Side-chain substitutions in a minibinder for a VRR-NUC domain-containing protein

The site on this VRR-NUC domain-containing protein posed a problem of mixed chemistry. Aromatic and aliphatic side chains lay among charged groups and exposed backbone, and a binder had to bury the greasy surfaces without depriving the polar ones of partners. All structures and outcomes here were computed, and none came from an assay.

Target sequence: MSSREHAIQNEIRNALADKGLIFRANVGQAWTGTKVSRLAGGKVLIEGARPFTTGLPPGFSDLFGMVPVEITPDMVGQTVAVFVAVEVKDKARATDKQANFLRAVNDNGGRAGVARSADDAVRIVDGGK

Starting binder, 81 residues: MINRHRFFFLPVQPNGELHFALVMPNLFEDTDLWLVFIFRVLGDETYGEYGPPLPTEEEAKAEARKVLRVIRRALERRARQ

This is the structural model for those sequences.
């Protein structure tokens, strides 16, 4: 990741801090305590569960999480958490896998897009408004 | 449905460590299958692992709960030491 891309990501994280619960995806093990066995091929066995793969599927966004959204006519009076995914880029285009994931998130009731600035990310998270 | 993603959180640990699961449709392939993610947040970073695709949302939820129970119990044992 370039220094400029990393700086943009930090600006975005700061701008989203009060919008919802936003996580920065990274490579590494989610659970390393007892009851974990390391298997060949980057697999992890957690007791009582099927083998997991360390990391995330290709195309998974850099930033993800949830934001609260007020329900309108069909679900009056409730607040729900909407899944968000933000792909951070400086000048480059999203890869095909990245673009496909963002599209699929949007098609499944989430809010996703490519952000090149904090303003882009806020727009995405607010549903393009 | 507005949102088909499900988050399941464990209690935040005294050191700020947080584990959670995410259950969602497998949007990375054109299938009707479901994925379970396990995430760990510590400091500024979130690390993830994911399981094999499962046939239904309920099976994915059950798998997520199973893994989180193992993690929760291990964290509780660590805290007593």
């Amino acid at each position: 990741m370039s220094s400029r891309e990393h700086a943009i990501q930090n600006e975005i994280r700061n701008a989203l801090a009060d919008k919802g619960l936003i996580f920065r995806a990274n490579v590494g093990q989610a659970w390393t305590g007892t009851k974990v066995s390391r298997l060949a091929g980057g697999k992890v066995l957690i007791e009582g569960a099927r083998p997991f793969t360390t990391g995330l599927p290709p195309g998974f966004s850099d930033l993800f999480g949830m934001v609260p959204v007020e329900i309108t006519p069909d679900m009056v009076g409730q607040t729900v958490a909407v899944f968000v995914a933000v792909e951070v880029k400086d000048k480059a285009r999203a890869t095909d896998k990245q673009a496909n994931f963002l599209r699929a998130v949007n098609d499944n009731g989430g809010r996703a897009g490519v952000a090149r600035s904090a303003d882009d990310a806020v727009r995405i998270v607010d549903g393009g408004k | 449905m507005i949102n088909r993603h499900r988050f399941f959180f464990l209690p935040v640990q005294p050191n700020g460590e947080l584990h959670f699961a995410l259950v969602m449709p497998n949007l990375f392939e054109d299938t009707d299958l479901w994925l379970v993610f396990i995430f760990r947040v510590l400091g500024d970073e979130t690390y993830g692992e994911y399981g094999p695709p499962l046939p239904t949302e309920e099976e994915a939820k059950a798998e997520a709960r199973k893994v989180l129970r193992v993690i929760r119990r291990a964290l509780e044992r660590r805290a007593r030491q």

Each variant was compared with the parent sequence, the best design up to that point. Residues belong to the binder unless assigned to the target.

The p.His5Met and p.Thr46Leu variant was predicted to bind less tightly than the parent sequence. Loop residue His5 had rested on target Phe83. Thr46, in strand 4, had touched target Phe23 and Phe64 while pairing its backbone with target Arg24 and Asn26. Leucine lacks threonine's strand-favoring branch, a possible cost, but the variant could not be placed reliably on the target.

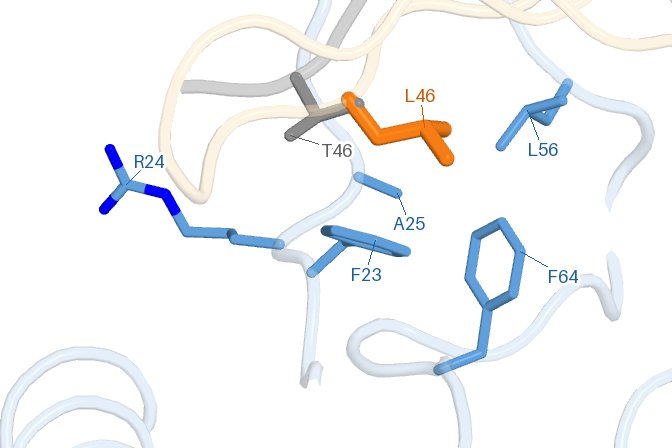
The p.Thr46Leu substitution near target Phe23, Arg24 and Phe64, with the old side chain gray, the new one orange and target residues blue. Only one of the repeated predictions is pictured each time, with dashes for its possible hydrogen bonds; the text counts only contacts that most of the models share.

Carrying p.Phe7Ile, p.Phe20Tyr and p.Asp44His, the binder greatly underperformed the parent sequence in predicted binding. Phe7 in strand 1 had covered target Met66 and Phe83, Phe20 in strand 2 had met target Phe23 and Phe64, and loop residue Asp44 had formed a salt bridge with target Arg13. With no dependable pose, the lost ring, added hydroxyl and lost charge all remained suspects.

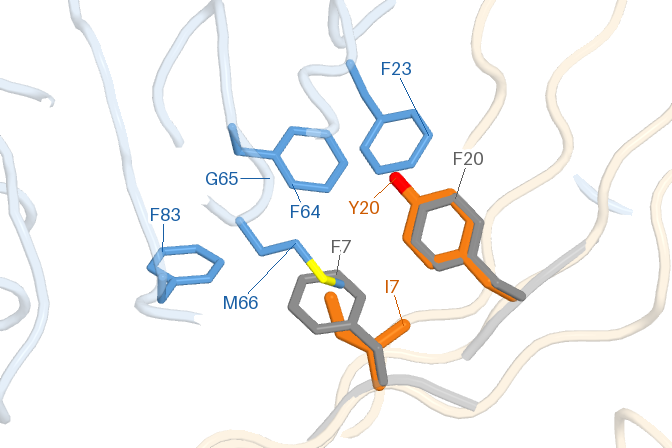
The p.Phe7Ile and p.Phe20Tyr substitutions, laid onto the parent's pose, near target Phe23, Phe64, Met66 and Phe83.

The computed verdict on p.Leu22Val, p.Glu45Tyr and p.Tyr47Arg was reduced binding. Leu22 in strand 2 had contacted target Phe83. In strand 4, Glu45 had paired with target Arg24 and Asn26, and Tyr47 had lain along target Asn26 to Gly28. Tyrosine could not replace Glu45's charge, though the new contacts were too uncertain to interpret.

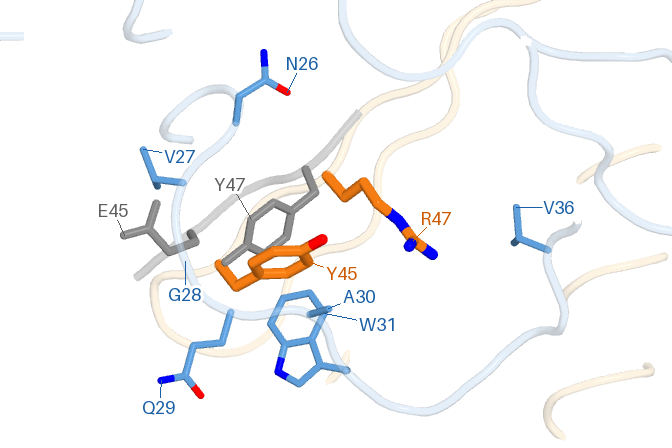
The p.Glu45Tyr and p.Tyr47Arg substitutions beside the target stretch from Asn26 to Trp31.

Predicted binding with p.His5Phe, p.Phe28Trp and p.Glu49Ile improved. Phe5 extended beyond target Phe83 to Val105 and Asn108. Loop residue Trp28 kept the packing against target Pro57, Phe60 and Phe101 and added a hydrogen bond to the backbone of target Pro58. In strand 4, Ile49 gave up a hydrogen bond to target Thr54 but reached target Trp31 while staying against Phe52, surroundings that plausibly suited hydrocarbon better than carboxylate. All three were carried forward, with the credit undivided.

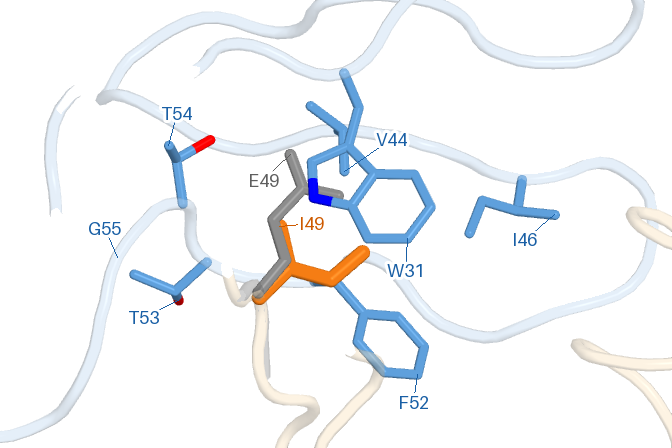
The p.Glu49Ile substitution among target Trp31, Val44, Phe52 and Thr54.

When p.Ile38Arg, p.Ile49Leu and p.Lys66Met came together, predicted binding held about level. Arg38 in strand 3 only grazed the target, where isoleucine had pressed against target Trp31 and Phe52. Leu49 kept target Phe52 but lost Trp31. In the helix, Met66 traded a hydrogen bond to target Gly48 for packing there and on target Ala49. Gains and losses may have cancelled, and the parent sequence stayed.

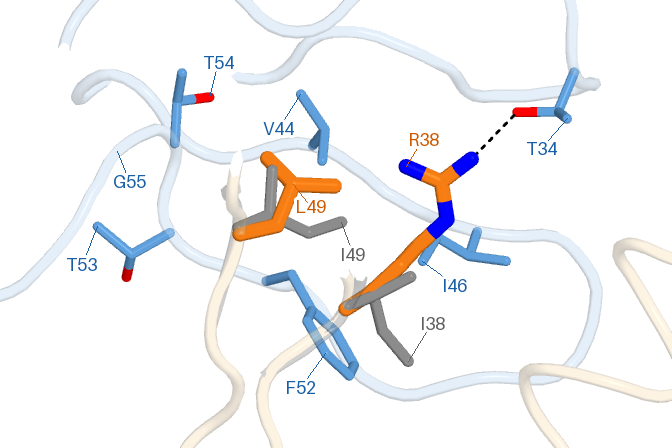
The p.Ile49Leu and p.Ile38Arg substitutions near target Val44, Ile46 and Phe52.

The p.Pro25Leu, p.Tyr50Gln and p.Glu63Arg variant was expected to bind far less tightly. Position 25 had scarcely met the target. Gln50 in strand 4 kept its backbone bond to target Thr53 but lost the ring's packing along target Gly55 to Pro57. In the helix, Arg63 removed a salt bridge by replacing the partner of target Arg50 with a like charge. Either loss could have mattered.

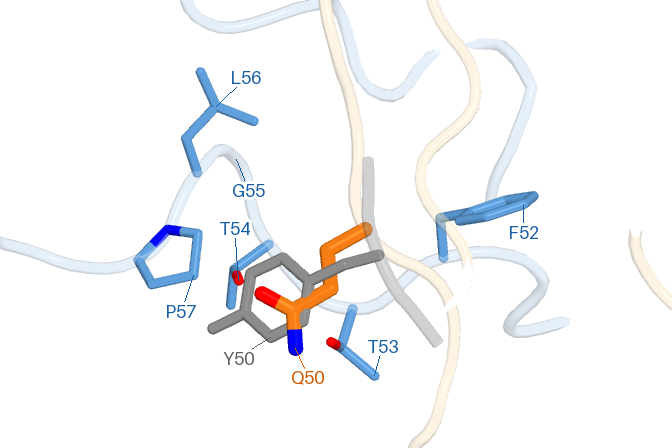
The p.Tyr50Gln substitution beside target Thr53, Gly55, Leu56 and Pro57.

With p.Phe37Leu, p.Gly48Leu and p.Glu63Tyr, the binder fell far short of the parent sequence in predicted binding. Phe37 in strand 3 had covered target Leu56, Pro57 and Phe60, Gly48 in strand 4 had paired its backbone with target Gly55, and Glu63 had supplied the charge facing target Arg50. Leucine may have crowded the backbone pairing, but no trustworthy pose emerged to show it.

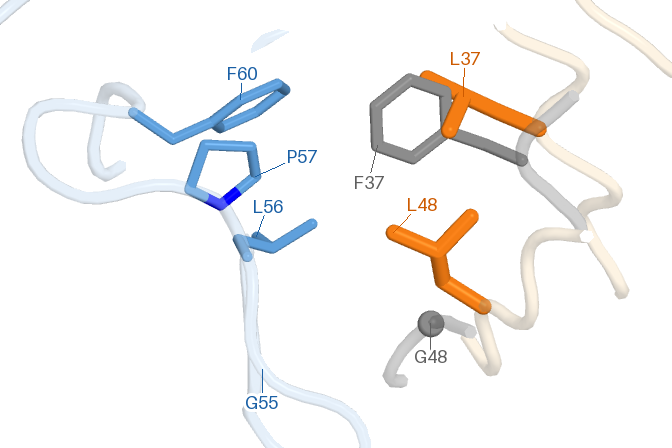
The p.Gly48Leu and p.Phe37Leu substitutions near target Gly55, Leu56, Pro57 and Phe60.

The modelled verdict on p.Ile2Glu and p.Leu22Val was improved binding. Position 2, in the opening loop, brushed target Asn108 and Gly109 before and after, and Val22 touched target Phe83 as leucine had. Nearby, Met24 gained target Phe83 and Phe7 gained target Ala81. The sheet may have settled differently, although the substituted residues' own contacts did not explain the gain. Both were kept.

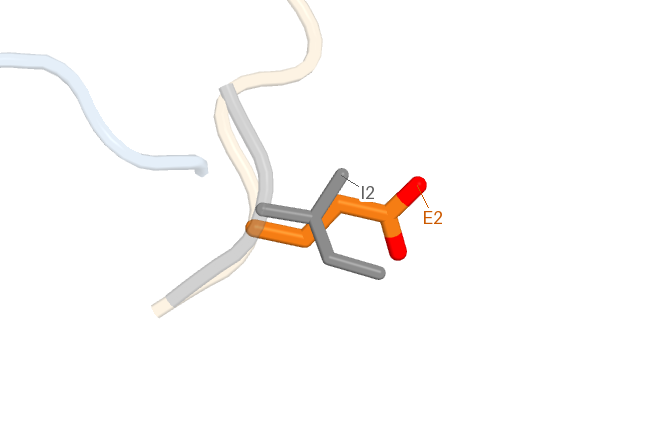
The p.Ile2Glu substitution, with no target residue close enough to be drawn.

Computed binding with p.Phe9Met, p.Tyr47Arg and p.Gly48Ala improved. Met9 in strand 1 preserved the contacts with target Leu21 and Met66. Arg47 moved from target Asn26, Gly28 and Ala30 to lie against target Trp31 and hydrogen-bond with Thr32, a good use of its long chain and polar tip. Ala48 kept the backbone pairing and added packing on target Leu56. The salt bridge from Glu45 disappeared, yet all three substitutions entered the parent sequence. Since Val22 and Arg47 had now appeared in favored variants, Tyr45 looked the likeliest cause of their earlier joint setback.

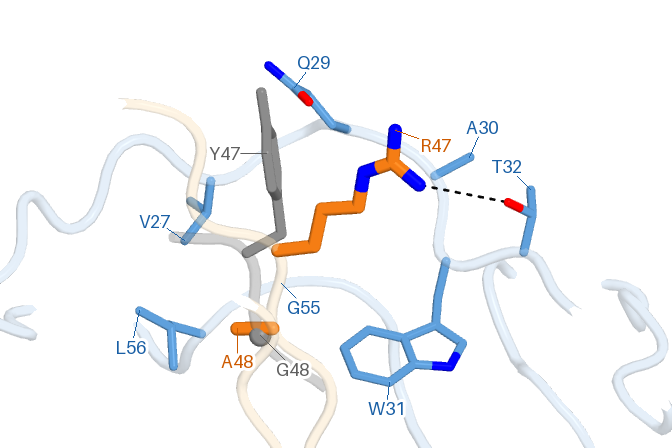
The p.Tyr47Arg and p.Gly48Ala substitutions near target Trp31, Thr32, Gly55 and Leu56.

For p.Phe20Leu, p.Val41Leu and p.Arg77Thr, the prediction was that binding worsened. Leu20 retained target Met66 but lost target Phe23 and Phe64. Leu41 in strand 3 still touched target Phe23, and helix position 77 lost only a glancing contact. The missing aromatic ring was the most plausible cause.

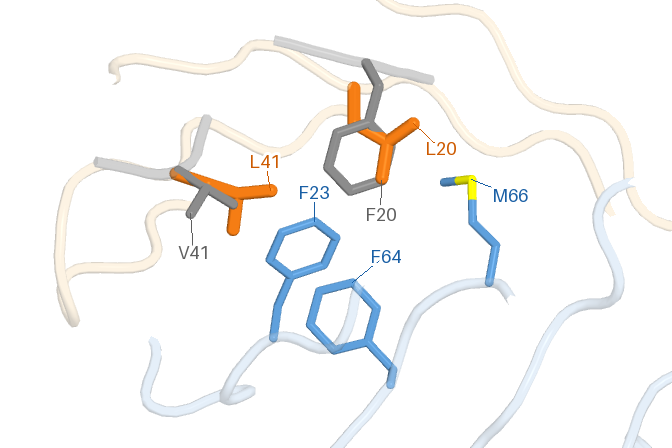
The p.Phe20Leu and p.Val41Leu substitutions near target Phe23, Phe64 and Met66.

The p.Asn3Leu, p.Phe20Pro and p.Glu45Gln variant was predicted to bind much less tightly. Loop residue Asn3 had hydrogen-bonded to the backbone of target Ala81, which a leucine side chain cannot do, and Glu45 had leaned on target Gln29. Proline removed Phe20's aromatic ring and may have disrupted strand 2. The pose was too doubtful to separate these effects.

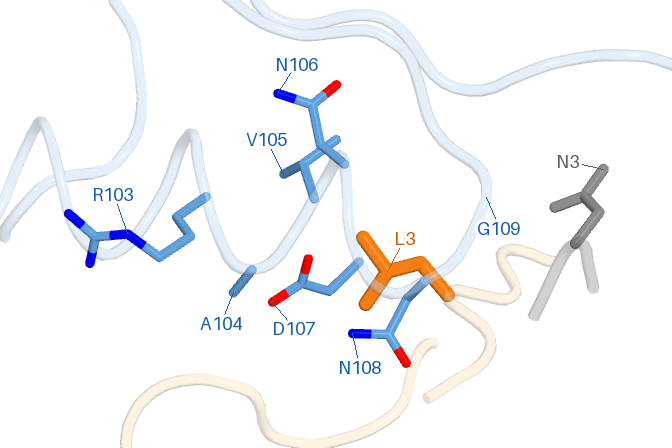
The p.Asn3Leu substitution, laid onto the parent's pose, near target Arg103 to Gly109.

Bearing p.Phe5Leu and p.Trp28Phe, the binder badly trailed the parent sequence in modelled binding. Leu5 touched only target Phe83, losing Val105 and Asn108 to Gly110, and neighboring Asn3 and Arg4 lost hydrogen bonds to the target's backbone. Phe28 still packed well but could not bond to target Pro58. The larger rings had probably helped secure both loops.

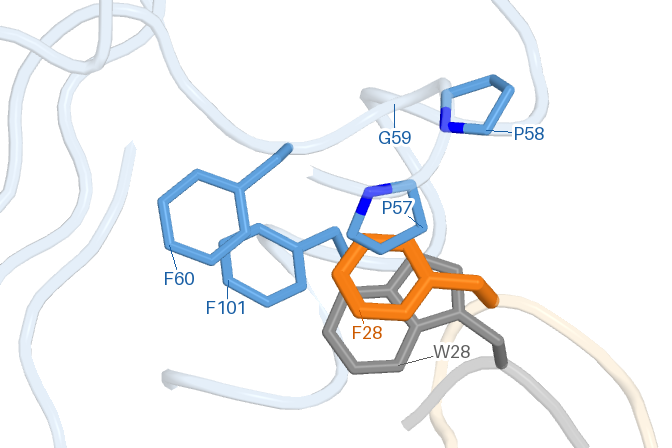
The p.Trp28Phe substitution near target Pro57, Pro58, Phe60 and Phe101.

The predicted verdict on p.Glu2Gly and p.Arg47His was reduced binding. Position 2 remained peripheral. His47 spread along target Gln29 to Thr32, exchanging the hydrogen bond to Thr32 for one to the backbone of target Ala30. These contacts did not clearly explain the decline, which might have reflected arginine's lost charge or glycine's flexibility.

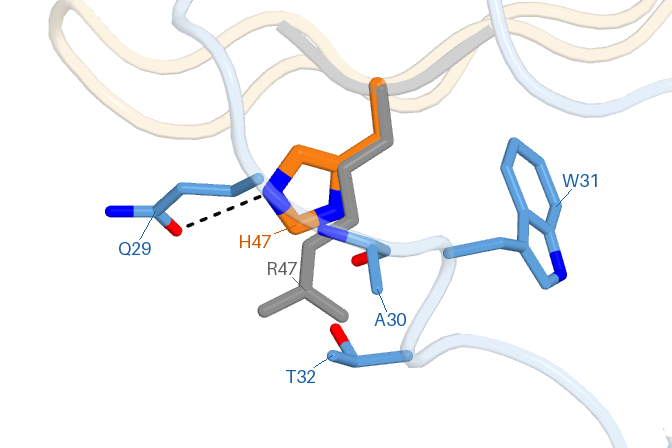
The p.Arg47His substitution beside target Gln29, Ala30, Trp31 and Thr32.

Predicted binding with p.Val41Leu and p.Ala48Leu worsened sharply. Val41 had touched target Phe23, and Ala48 had fitted against target Gly55 and Leu56. Leu41 had previously allowed a credible pose, whereas neither variant containing Leu48 produced one, suggesting too little room at position 48.

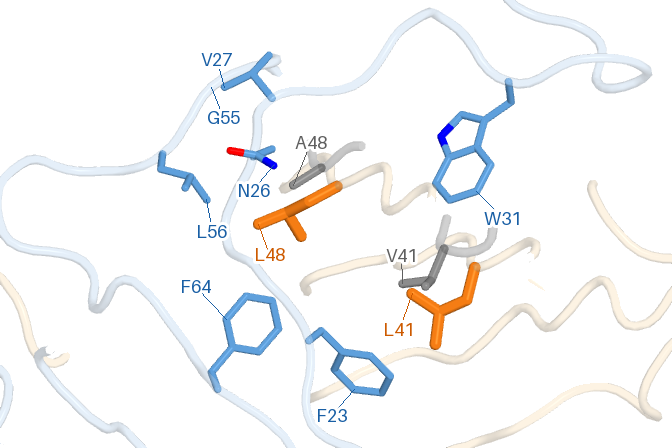
The p.Ala48Leu and p.Val41Leu substitutions near target Phe23, Gly55 and Leu56.

When p.Glu2Pro, p.Phe37Leu and p.Ile49Glu were combined, computed binding worsened. Pro2 stayed at the margin. Leu37 kept target Phe60 but no longer reached Leu56 or Pro57, and Glu49 kept target Phe52 but lost Trp31 and Thr53. Thinner nonpolar packing at both positions was a likely explanation.

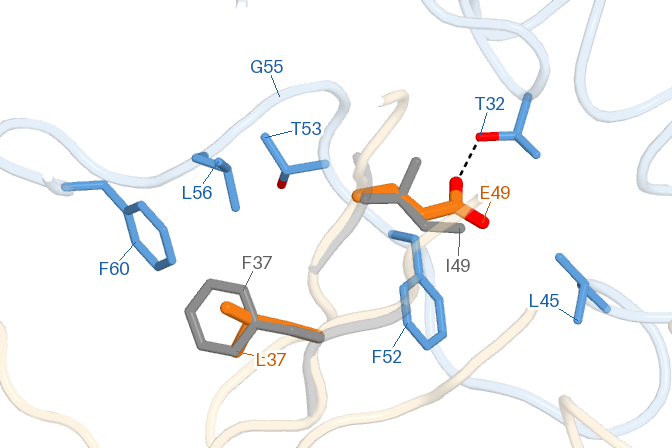
The p.Ile49Glu and p.Phe37Leu substitutions near target Phe52, Thr53, Leu56 and Phe60.

The p.Leu27Gln and p.Arg77His variant was expected to bind far less tightly. Loop residue Leu27 had nestled against Phe101, Ala104 and Val105 of a target helix, while Gln27 touched only Ala104. Position 77 lost merely a faint contact with target Thr34 and Lys35, so the polar amide on a greasy patch seemed the greater fault.

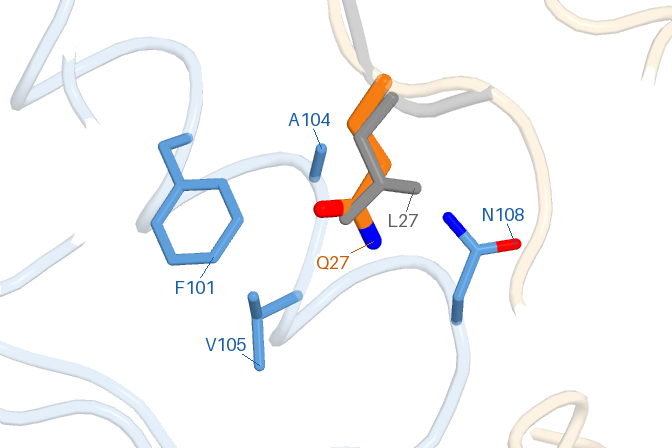
The p.Leu27Gln substitution near target Phe101, Ala104 and Val105.

The best design overall carried p.Ile2Glu, p.His5Phe, p.Phe9Met, p.Leu22Val, p.Phe28Trp, p.Tyr47Arg, p.Gly48Ala and p.Glu49Ile. It had a confidently modelled interface and far better predicted binding than the starting design.

Final binder: MENRFRFFMLPVQPNGELHFAVVMPNLWEDTDLWLVFIFRVLGDETRAIYGPPLPTEEEAKAEARKVLRVIRRALERRARQ

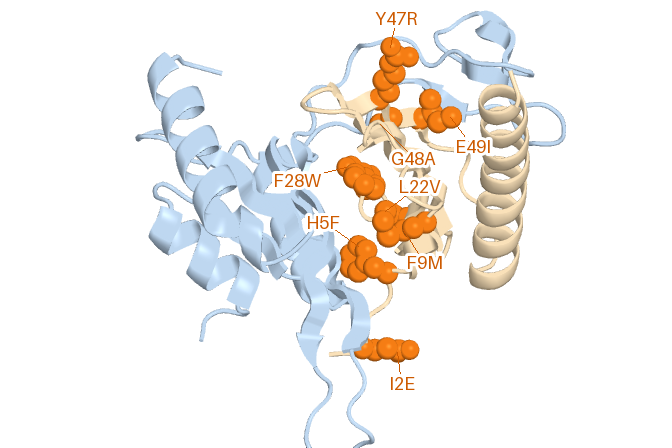
The whole final complex, with the target pale blue, the binder pale orange and side chains that differ from the start as orange spheres.

Although substitutions were always tested in groups, the predictions favored broad nonpolar coverage of this target. That meant aromatic rings at positions 5 and 7 against target Phe83, at 20 against target Phe23 and Phe64, and at 28, 37 and 50 around target Pro57. Aliphatic side chains suited position 27 against the target helix and position 49 against target Phe52. Along strand 4, the predictions favored intact backbone pairing, a small alanine at 48 and arginine at 47 beside target Trp31 and Thr32. The best design also retained Asp44 and Glu63 opposite target Arg13 and Arg50. The changes to avoid, by these predictions, were bulk at 48, smaller side chains in place of the rings at 5, 20, 28, 37 and 50, polar groups at 27 or 49, and loss of the acids facing those arginines.